# Fitting a minibinder to a cupin

A surface that mixes charged loops with nonpolar patches poses an awkward chemical problem: a binder has to cover the greasy parts without stripping water from charges it cannot pair. This site, on a cupin type-2 domain-containing protein from Pseudomonadota, was such a surface. Every structure and binding effect described here came from computation, and none was measured in a laboratory.

The target sequence: MPKLDLDAIPQTNATGYPPPYDADVEGRHYRRLAPVGGLTKLGASHVVLQPGAFSSQRHWHEGQDELVVILQGEAILIENEGEIPVGPGDILAWPAGEKNGHRLHNRGDIPCVFLAISGGDRDTDRGEYPDIDMVFTPEGYFRKDGTPYPTKRVP

The starting binder, 66 residues long: SEEEEQNEARLDWLEHFARSLNPKRKKEFDKAYKAFRESGKLDEKSVRAFTRKQYKKYGLDWPVDV

Here is the predicted structure of the unmutated complex.
Amino acid sequence: MPKLDLDAIPQTNATGYPPPYDADVEGRHYRRLAPVGGLTKLGASHVVLQPGAFSSQRHWHEGQDELVVILQGEAILIENEGEIPVGPGDILAWPAGEKNGHRLHNRGDIPCVFLAISGGDRDTDRGEYPDIDMVFTPEGYFRKDGTPYPTKRVP
Amino acid sequence: SEEEEQNEARLDWLEHFARSLNPKRKKEFDKAYKAFRESGKLDEKSVRAFTRKQYKKYGLDWPVDV
Repeated sequence: MPKLDLDAIPQTNATGYPPPYDADVEGRHYRRLAPVGGLTKLGASHVVLQPGAFSSQRHWHEGQDELVVILQGEAILIENEGEIPVGPGDILAWPAGEKNGHRLHNRGDIPCVFLAISGGDRDTDRGEYPDIDMVFTPEGYFRKDGTPYPTKRVP
Repeated sequence: SEEEEQNEARLDWLEHFARSLNPKRKKEFDKAYKAFRESGKLDEKSVRAFTRKQYKKYGLDWPVDV
């Protein structure tokens, strides 16, 4: 069935972020779209960002492009250079390797809904979280001195 | 042990993300997952290899954070 039934796709707010970095994304709920559709050459998520929530810790990827389409509501885009309001119909793109750490923050009173798409080299991708002592690699999350964060349990 | 807890966590995340598979692929995944757990090869190298294979096969290794 080419038309995905969004309500039938499992939604979760689970994050692999180690404490204390998981708190910012508690209000971020997502549905993985690609697996339902049998797509394996890109990632896609339908994301609902509750008031007060962040989409992620601010980060950039070495090996993945990211594309976001705002579908409903509003958020603040936070990047190296500052903050920009975004709303329905706005499209955001971050190319692989660009060290412009980014995330969204819902500072409003209603949910912000967006489609997030990613593409690139999943097997070798790595990246950095400029504001915190964390990097990610194919092996997991690490402190910037190379010390690993333990893999946390699924909530 | 600590290693066993980490490997269980890795497997639990895989199963968690696999809940998004369509019914046909979910049934296929569940069979492979059960077989792997019953194999007894639950050392870190084996667990990481199994999870990586499943993530890639089903497109489950894409990040959700943006």

In the starting model, the binder's helix 1 lay against the target's C-terminal loop and reached toward Y30 and R32. Helix 3 presented positive charges to the target's E139 and D123, and the binder's tail ran along the target's strands. Each design was compared with the parent sequence, meaning the best one so far. Mutations always refer to the binder, and the residues they touch belong to the target.

## The helices and the tail

We begin with R48W/V64I. In helix 3, R48 had formed a salt bridge and a backbone hydrogen bond with the target's E139, while V64 in the tail rested on Y30 and R32. Predicted binding was greatly reduced. The model could not place the binder reliably, so there were no new contacts to interpret and no way to apportion blame.

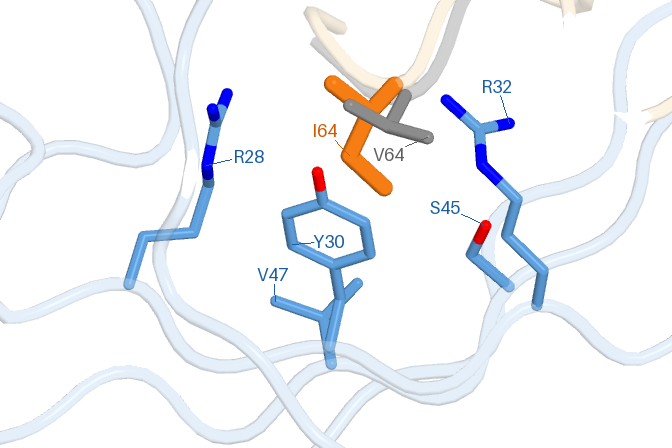
V64I beside the target's R28, Y30 and R32, with the old side chain gray, the new one orange and target residues blue. The close-ups each come from a single predicted structure, whose polar contacts are dashed; the discussion ignores those that don't recur across predictions.

Q6R/D12S changed helix 1, where Q6 had lain against P150 and T151, hydrogen-bonding to the latter's backbone, and D12 had paired with R153. This was a poorer predicted binder. The pose shifted, R6 only grazed T151, and S12 bonded to the backbone of V154. Adding positive charge and removing negative charge probably suited this lysine- and arginine-bearing target loop badly.

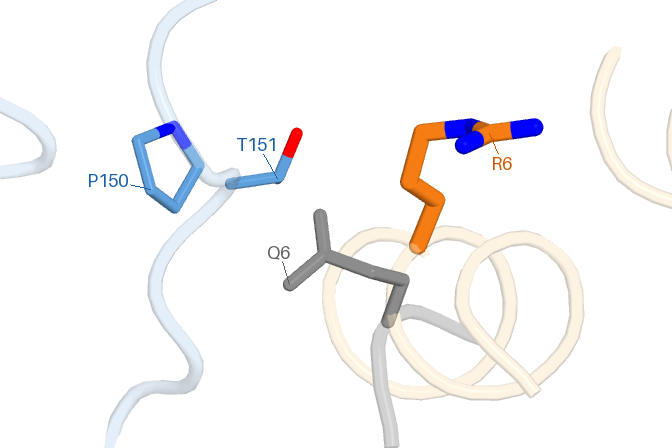
Q6R with the target's P150 and T151.

Q6F/L60V replaced the same glutamine, along with a tail leucine that leaned on the target's P35. The pair was predicted to be very harmful, and no dependable pose emerged. Phenylalanine has no side-chain hydrogen bond to offer and valine has less reach than leucine, but either explanation was conjecture.

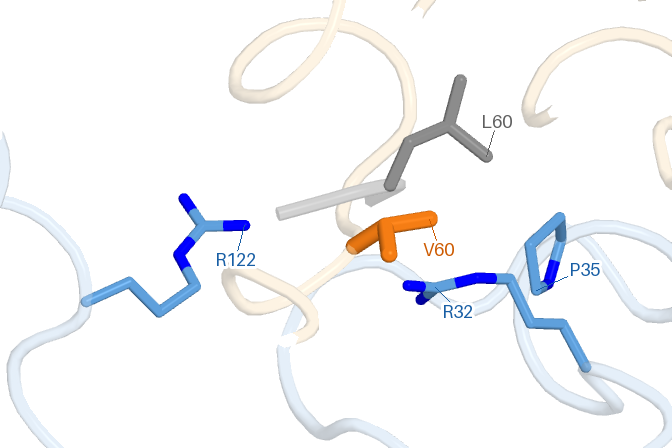
L60V near the target's R32, P35 and R122, with the variant laid onto the earlier design's pose.

In A9E/V66I, the alanine had sat against T151 and R153. The terminal valine had touched the target's V68, F114 and A116, with its backbone bonded to S55 and S56. The modelled interaction got much weaker. With the binder's placement again uncertain, contacts could not explain the loss.

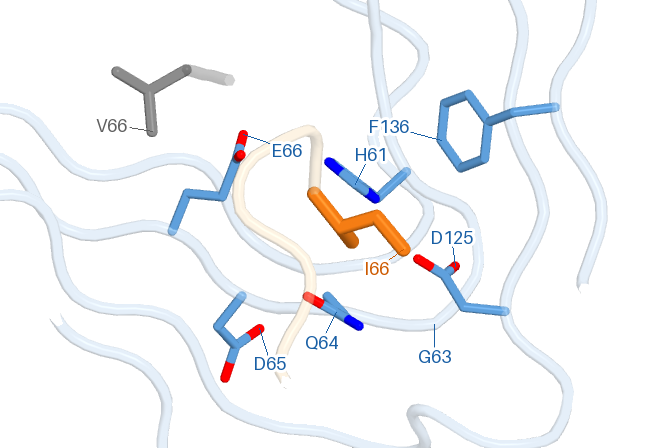
V66I near the target's H61, Q64 and F136, with the variant laid onto the earlier design's pose.

## Around the target's arginines and E139

Next came F17Y/D61S. The binder's F17 had packed against Y30 and R32, and its D61 had formed a salt bridge with R122 while sitting close to the like-charged D123. Predicted binding was improved, and this became the parent sequence. The new tyrosine kept the packing and added a hydrogen bond to Y30, while S61 still touched R122. Elsewhere, the binder's R52 paired with E139, and its W62 reached T151. The added hydroxyl and the relief of repulsion could each have contributed.

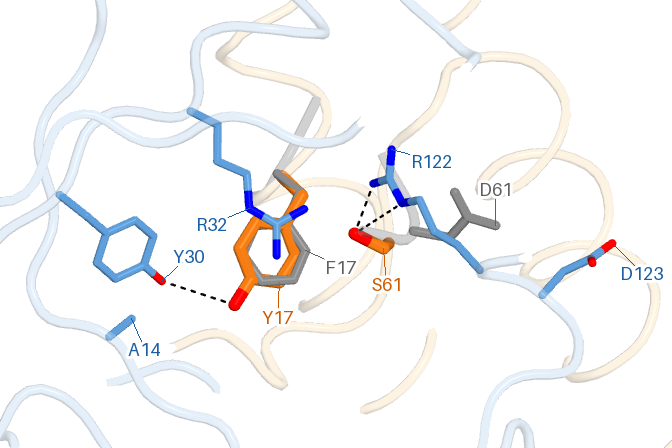
F17Y/D61S with the target's Y30, R32, R122 and D123.

A9Y/K56R altered the alanine against T151 and R153, and a helix 3 lysine that paired with D123. The result was a far poorer predicted binder. R56 kept that salt bridge, but Y9 lay on T151 and K152, and the binder's D12 lost its pairing with R153. The large ring may have disturbed a close fit.

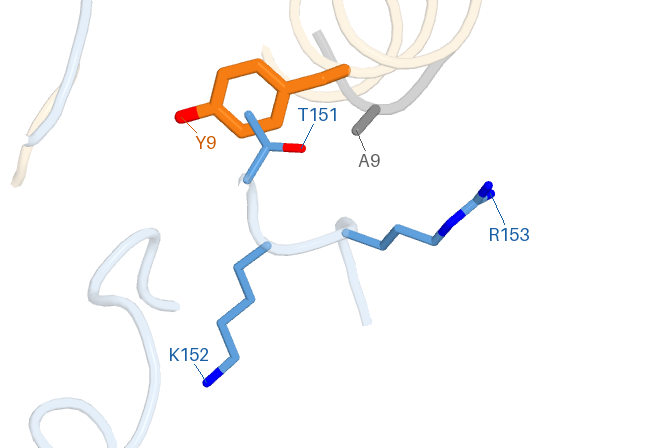
A9Y with the target's T151, K152 and R153.

A9H/D12W changed two neighbors of the target's R153: the alanine that touched it and the aspartate that balanced its charge. Predicted binding fell sharply, leaving no trustworthy pose. Extra bulk and the missing acid were both plausible causes.

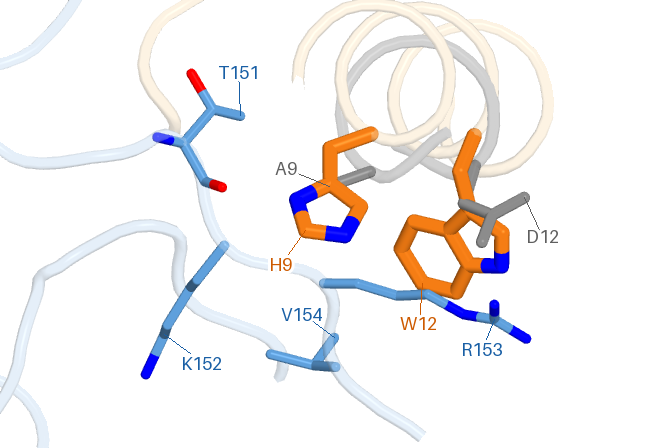
A9H/D12W beside the target's T151, K152, R153 and V154.

For E5D/R48Y, the glutamate had only brushed R153, whereas the arginine had a salt bridge and a backbone hydrogen bond with E139. These mutations were predicted to be harmless but brought no gain, so the parent sequence stayed. D5 remained marginal, Y48 rested against E139, and the binder's R52 lost its bridge to that residue. Apparently, charge pairing with E139 was dispensable here.

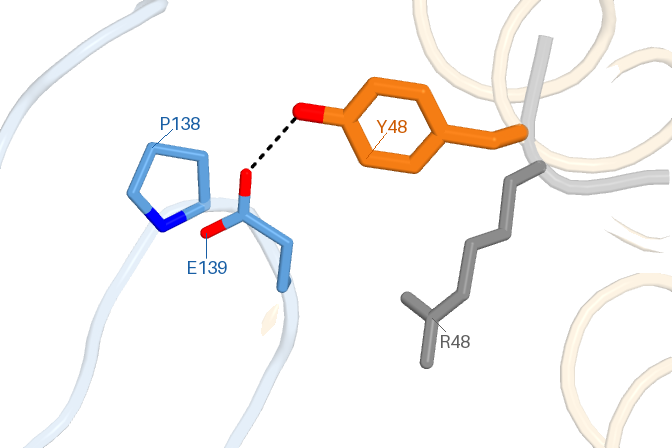
R48Y with the target's P138 and E139.

R48Y/G59Y replaced that arginine again, together with a tail glycine whose backbone bonded to R122. The modelled interaction got weaker. Yet Y48 hydrogen-bonded to E139, and Y59 kept the backbone bond while spreading over T40 through G43. Since R48Y had just been tolerated, suspicion fell on G59Y, perhaps because the tail needed glycine's flexibility. Added contact alone did not make a better design.

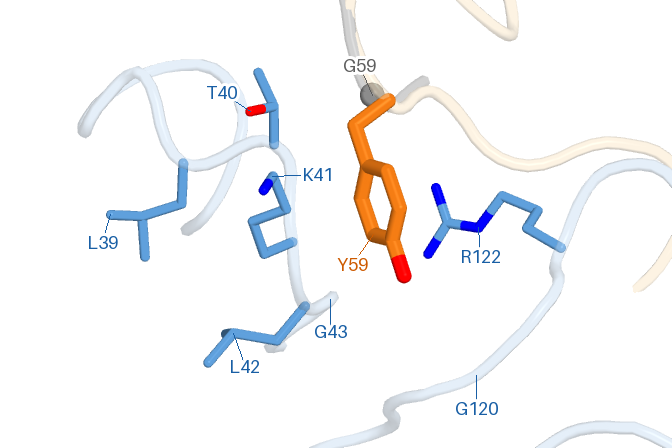
G59Y with the target's T40, K41, L42, G43 and R122.

## Helix 1 and the middle of the tail

Q6D/D12E/S20F ran the length of helix 1. Q6 had touched P150 and T151, D12 had paired with R153, and S20 had rested on P35 with a backbone hydrogen bond to V36. The combination was predicted to be helpful and was carried forward. D6 bonded to both the side chain and backbone of T151, and E12 preserved the salt bridge. F20 kept the backbone bond while contacting I9, P10, T12, R31, R32 and P35. Covering that partly nonpolar patch was an appealing explanation, although no mutation was tested alone.

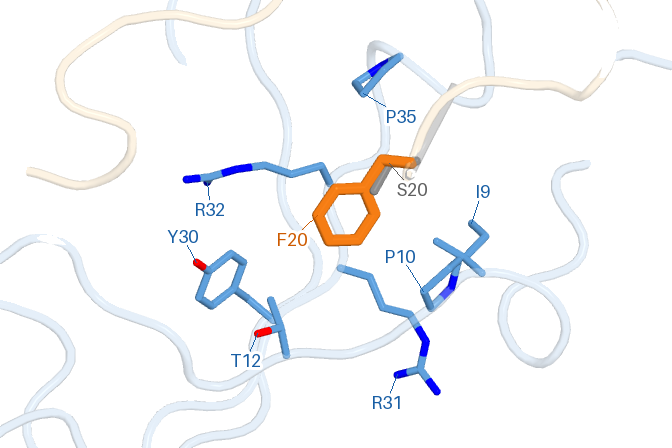
S20F among the target's I9, P10, T12, R31, R32 and P35.

Consider H16S/W62K. The histidine had hydrogen-bonded to T12 and touched A14 and V154, and the tryptophan by now lay against E139 and T151. Predicted binding was much reduced. S16 retained only V154, K62 made glancing contacts, and the binder's neighboring P63 came away from G140 and Y141. Losing both rings probably removed packing and unsettled the tail.

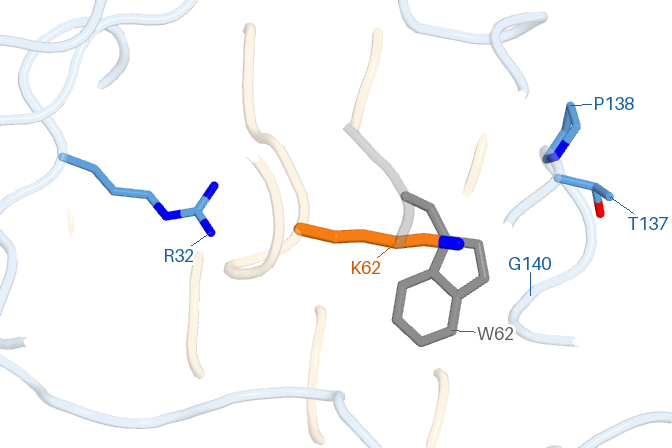
W62K near the target's R32, T137, P138 and G140, with the old binder laid onto the new pose.

K57N/P63D changed a helix 3 lysine that scarcely reached T40 and a tail proline nestled against F136, G140 and Y141. It made a poorer predicted binder. N57 was just as peripheral, but D63 gave up the packing, and nearby backbone bonds to R32 and R122 disappeared. The proline seemed the likelier loss, since its rigid, nonpolar ring suits aromatic neighbors better than a carboxylate does.

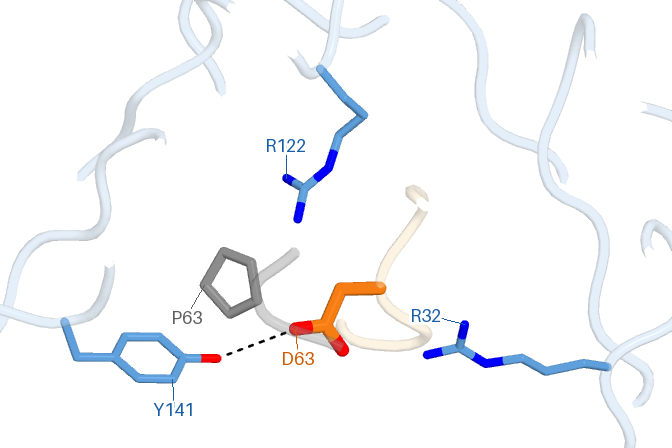
P63D near the target's R32, R122 and Y141, with the old binder laid onto the new pose.

Then came D6Y/W13N. D6 had hydrogen-bonded to T151, while W13 had bridged the target's A14–G16 and R153–P155 stretches and bonded to the backbone of K152. The modelled interaction became far weaker. The pose moved, and Y6 touched only P150. N13 made backbone bonds but packed against V154 alone, suggesting that a small amide could not replace the indole's broad surface.

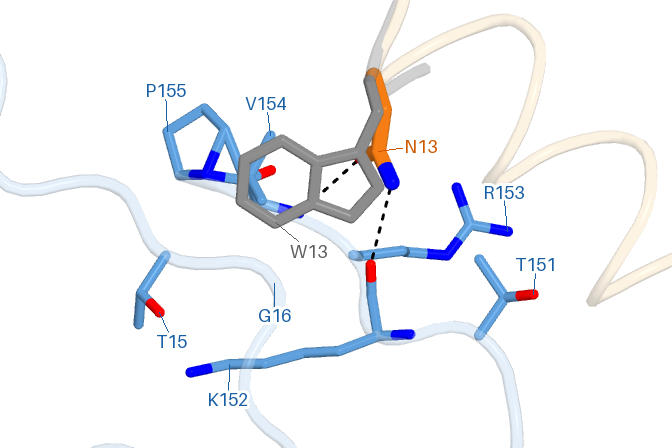
W13N with the target's T15, G16 and K152 through P155.

A9R/Y17Q/P63T replaced the alanine on T151 and R153, the tyrosine that packed and bonded with Y30 and R32, and the proline against F136, G140 and Y141. Together they were predicted to be harmful. R9 bonded to T151's backbone but brought positive charge near R153, which lost its bridge to the binder's E12. Q17 kept only a bond to R32, and T63 found no lasting partner. Repulsion and lost packing may both have mattered.

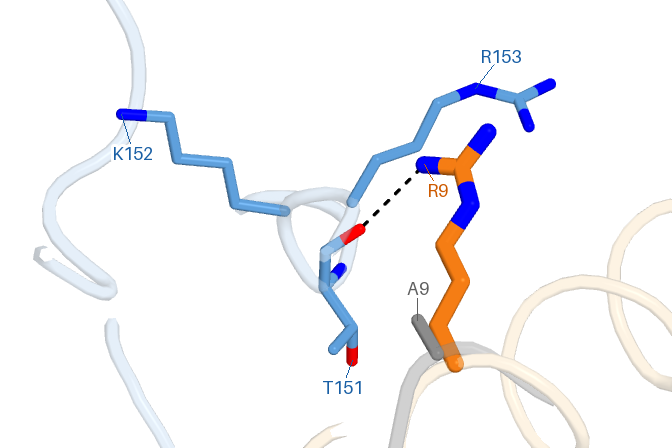
A9R with the target's T151, K152 and R153.

A9K/R52K/K56I combined that alanine with the helix 3 residues facing D123, where R52 had bonded to the backbone and K56 had paired with the side chain. Predicted binding dropped steeply. In a shifted pose, K9 still touched T151 and R153, K52 had no stable contact, and I56 merely lay against D123. Depriving that acid of its polar partners was probably costly, though crowding at position 9 remained possible.

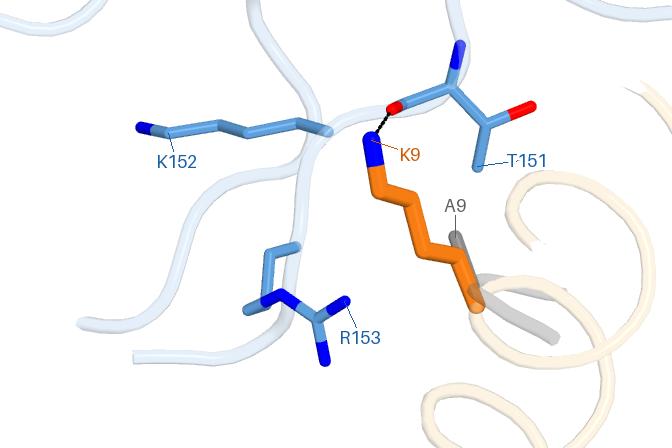
A9K with the target's T151, K152 and R153.

## The strand face and the flanking loops

In R48L/V66F, the arginine had paired with E139. The terminal valine had by now settled against the target's H61 and F136, with backbone bonds to the target's Y17, H59 and Y129. This was a better predicted binder, and it became the parent sequence. L48 packed on E139, while F66 lay against R28, Y30, S45, V47, F114 and A116. An aromatic ring plausibly suited this largely nonpolar strand surface, although the leucine may have shared the credit.

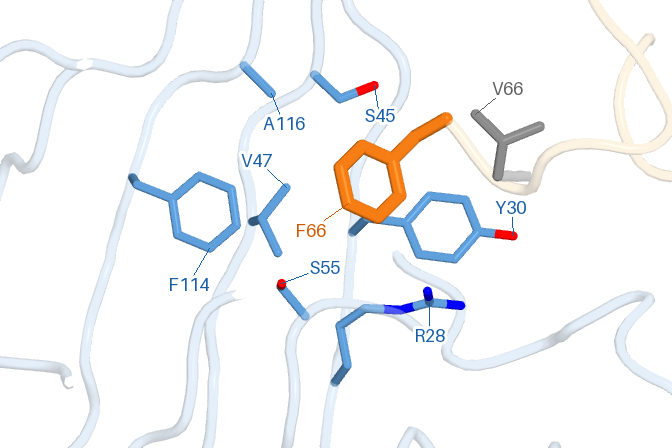
V66F with the target's R28, Y30, V47, F114 and A116, with the old binder laid onto the new pose.

D6N/R19Y/F20I changed the aspartate bonded to T151, an arginine that skimmed P10, and the phenylalanine covering the patch from I9 to P35. The set was predicted to be strongly harmful. N6 kept the bond to T151's backbone but lost the one to its side chain, and Y19 packed on P10. I20 reached only R32, P35 and V36. The smaller footprint at position 20 and the lost acid were both likely costs.

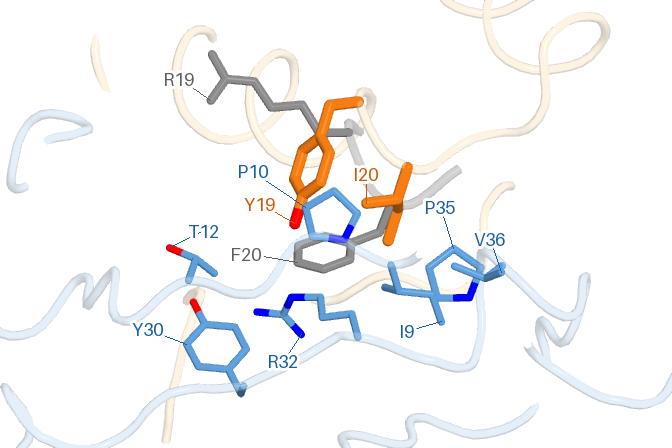
R19Y/F20I with the target's I9, P10, T12, R32, P35 and V36.

S61D/P63D put acids in the tail, where the serine's backbone had bonded to R32 and the proline had lain against F136, G140 and Y141. The modelled interaction weakened greatly. D61 touched R122 but again sat near the negative D123, and D63 moved to the target's H61. Renewed repulsion and the loss of proline's packing would both fit the earlier designs.

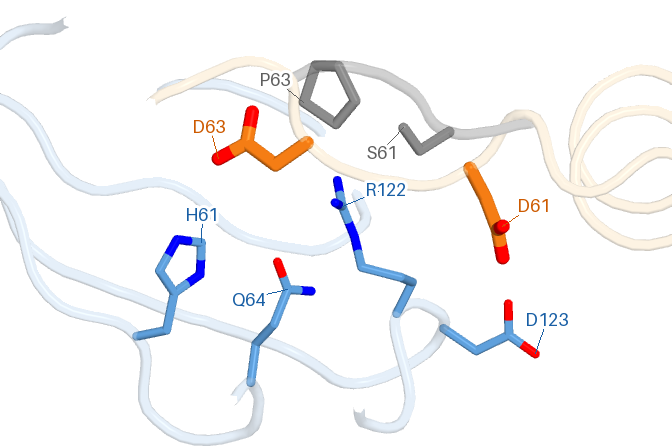
S61D/P63D near the target's H61, Q64, R122 and D123, with the old binder laid onto the new pose.

E5R/D6V/L21M replaced the aspartate bonded to T151 and two residues with only faint contacts, E5 with R153 and L21 with P35. Predicted binding was reduced by a large margin. R5 found no steady partner, M21 stayed marginal, and V6 hardly reached T151. Losing the aspartate's hydrogen bonds seemed the simplest cause, possibly compounded by more positive charge near a basic loop.

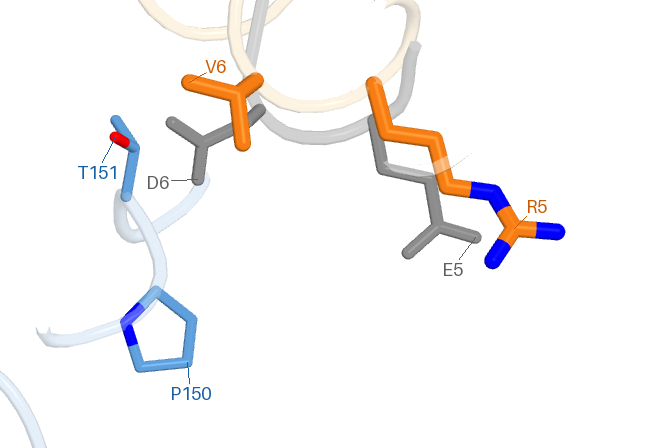
E5R/D6V with the target's P150 and T151.

## What this target wants

The best design overall was the one that added R48L/V66F to F17Y/D61S and Q6D/D12E/S20F. It was a far better predicted binder than the start, with a confidently modelled interface.

Its sequence: SEEEEDNEARLEWLEHYARFLNPKRKKEFDKAYKAFRESGKLDEKSVLAFTRKQYKKYGLSWPVDF

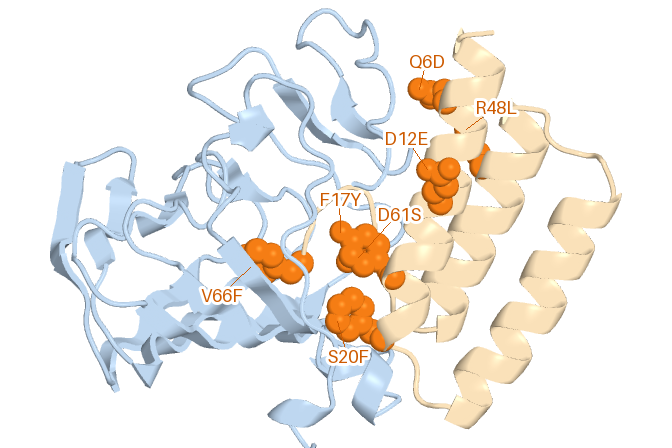
The whole final complex, with the target pale blue, the binder pale orange and side chains that differ from the start as orange spheres.

Because mutations always came in groups, the preferences at single positions were inferences. Along the target's C-terminal loop, the predictions favored an aspartate at binder position 6 to bond with T151, a small alanine at 9, and an acid at 12 to pair with R153. They also favored rings along helix 1: W13 between two target loops, H16 beside T12, Y17 against Y30 and R32, and F20 over the patch around P10 and P35.

In helix 3, the models favored keeping R52 and K56 facing the target's D123, while position 48 could do without a charge. In the tail, they favored glycine at 59, a neutral serine at 61, tryptophan at 62, proline against the target's F136 and Y141 at 63, and phenylalanine on the strand face at 66.

The predictions argued against enlarging binder position 9, adding positive charge near the target's R153, placing acids at binder positions 61 or 63, and trading the interface's rings for smaller or more flexible side chains.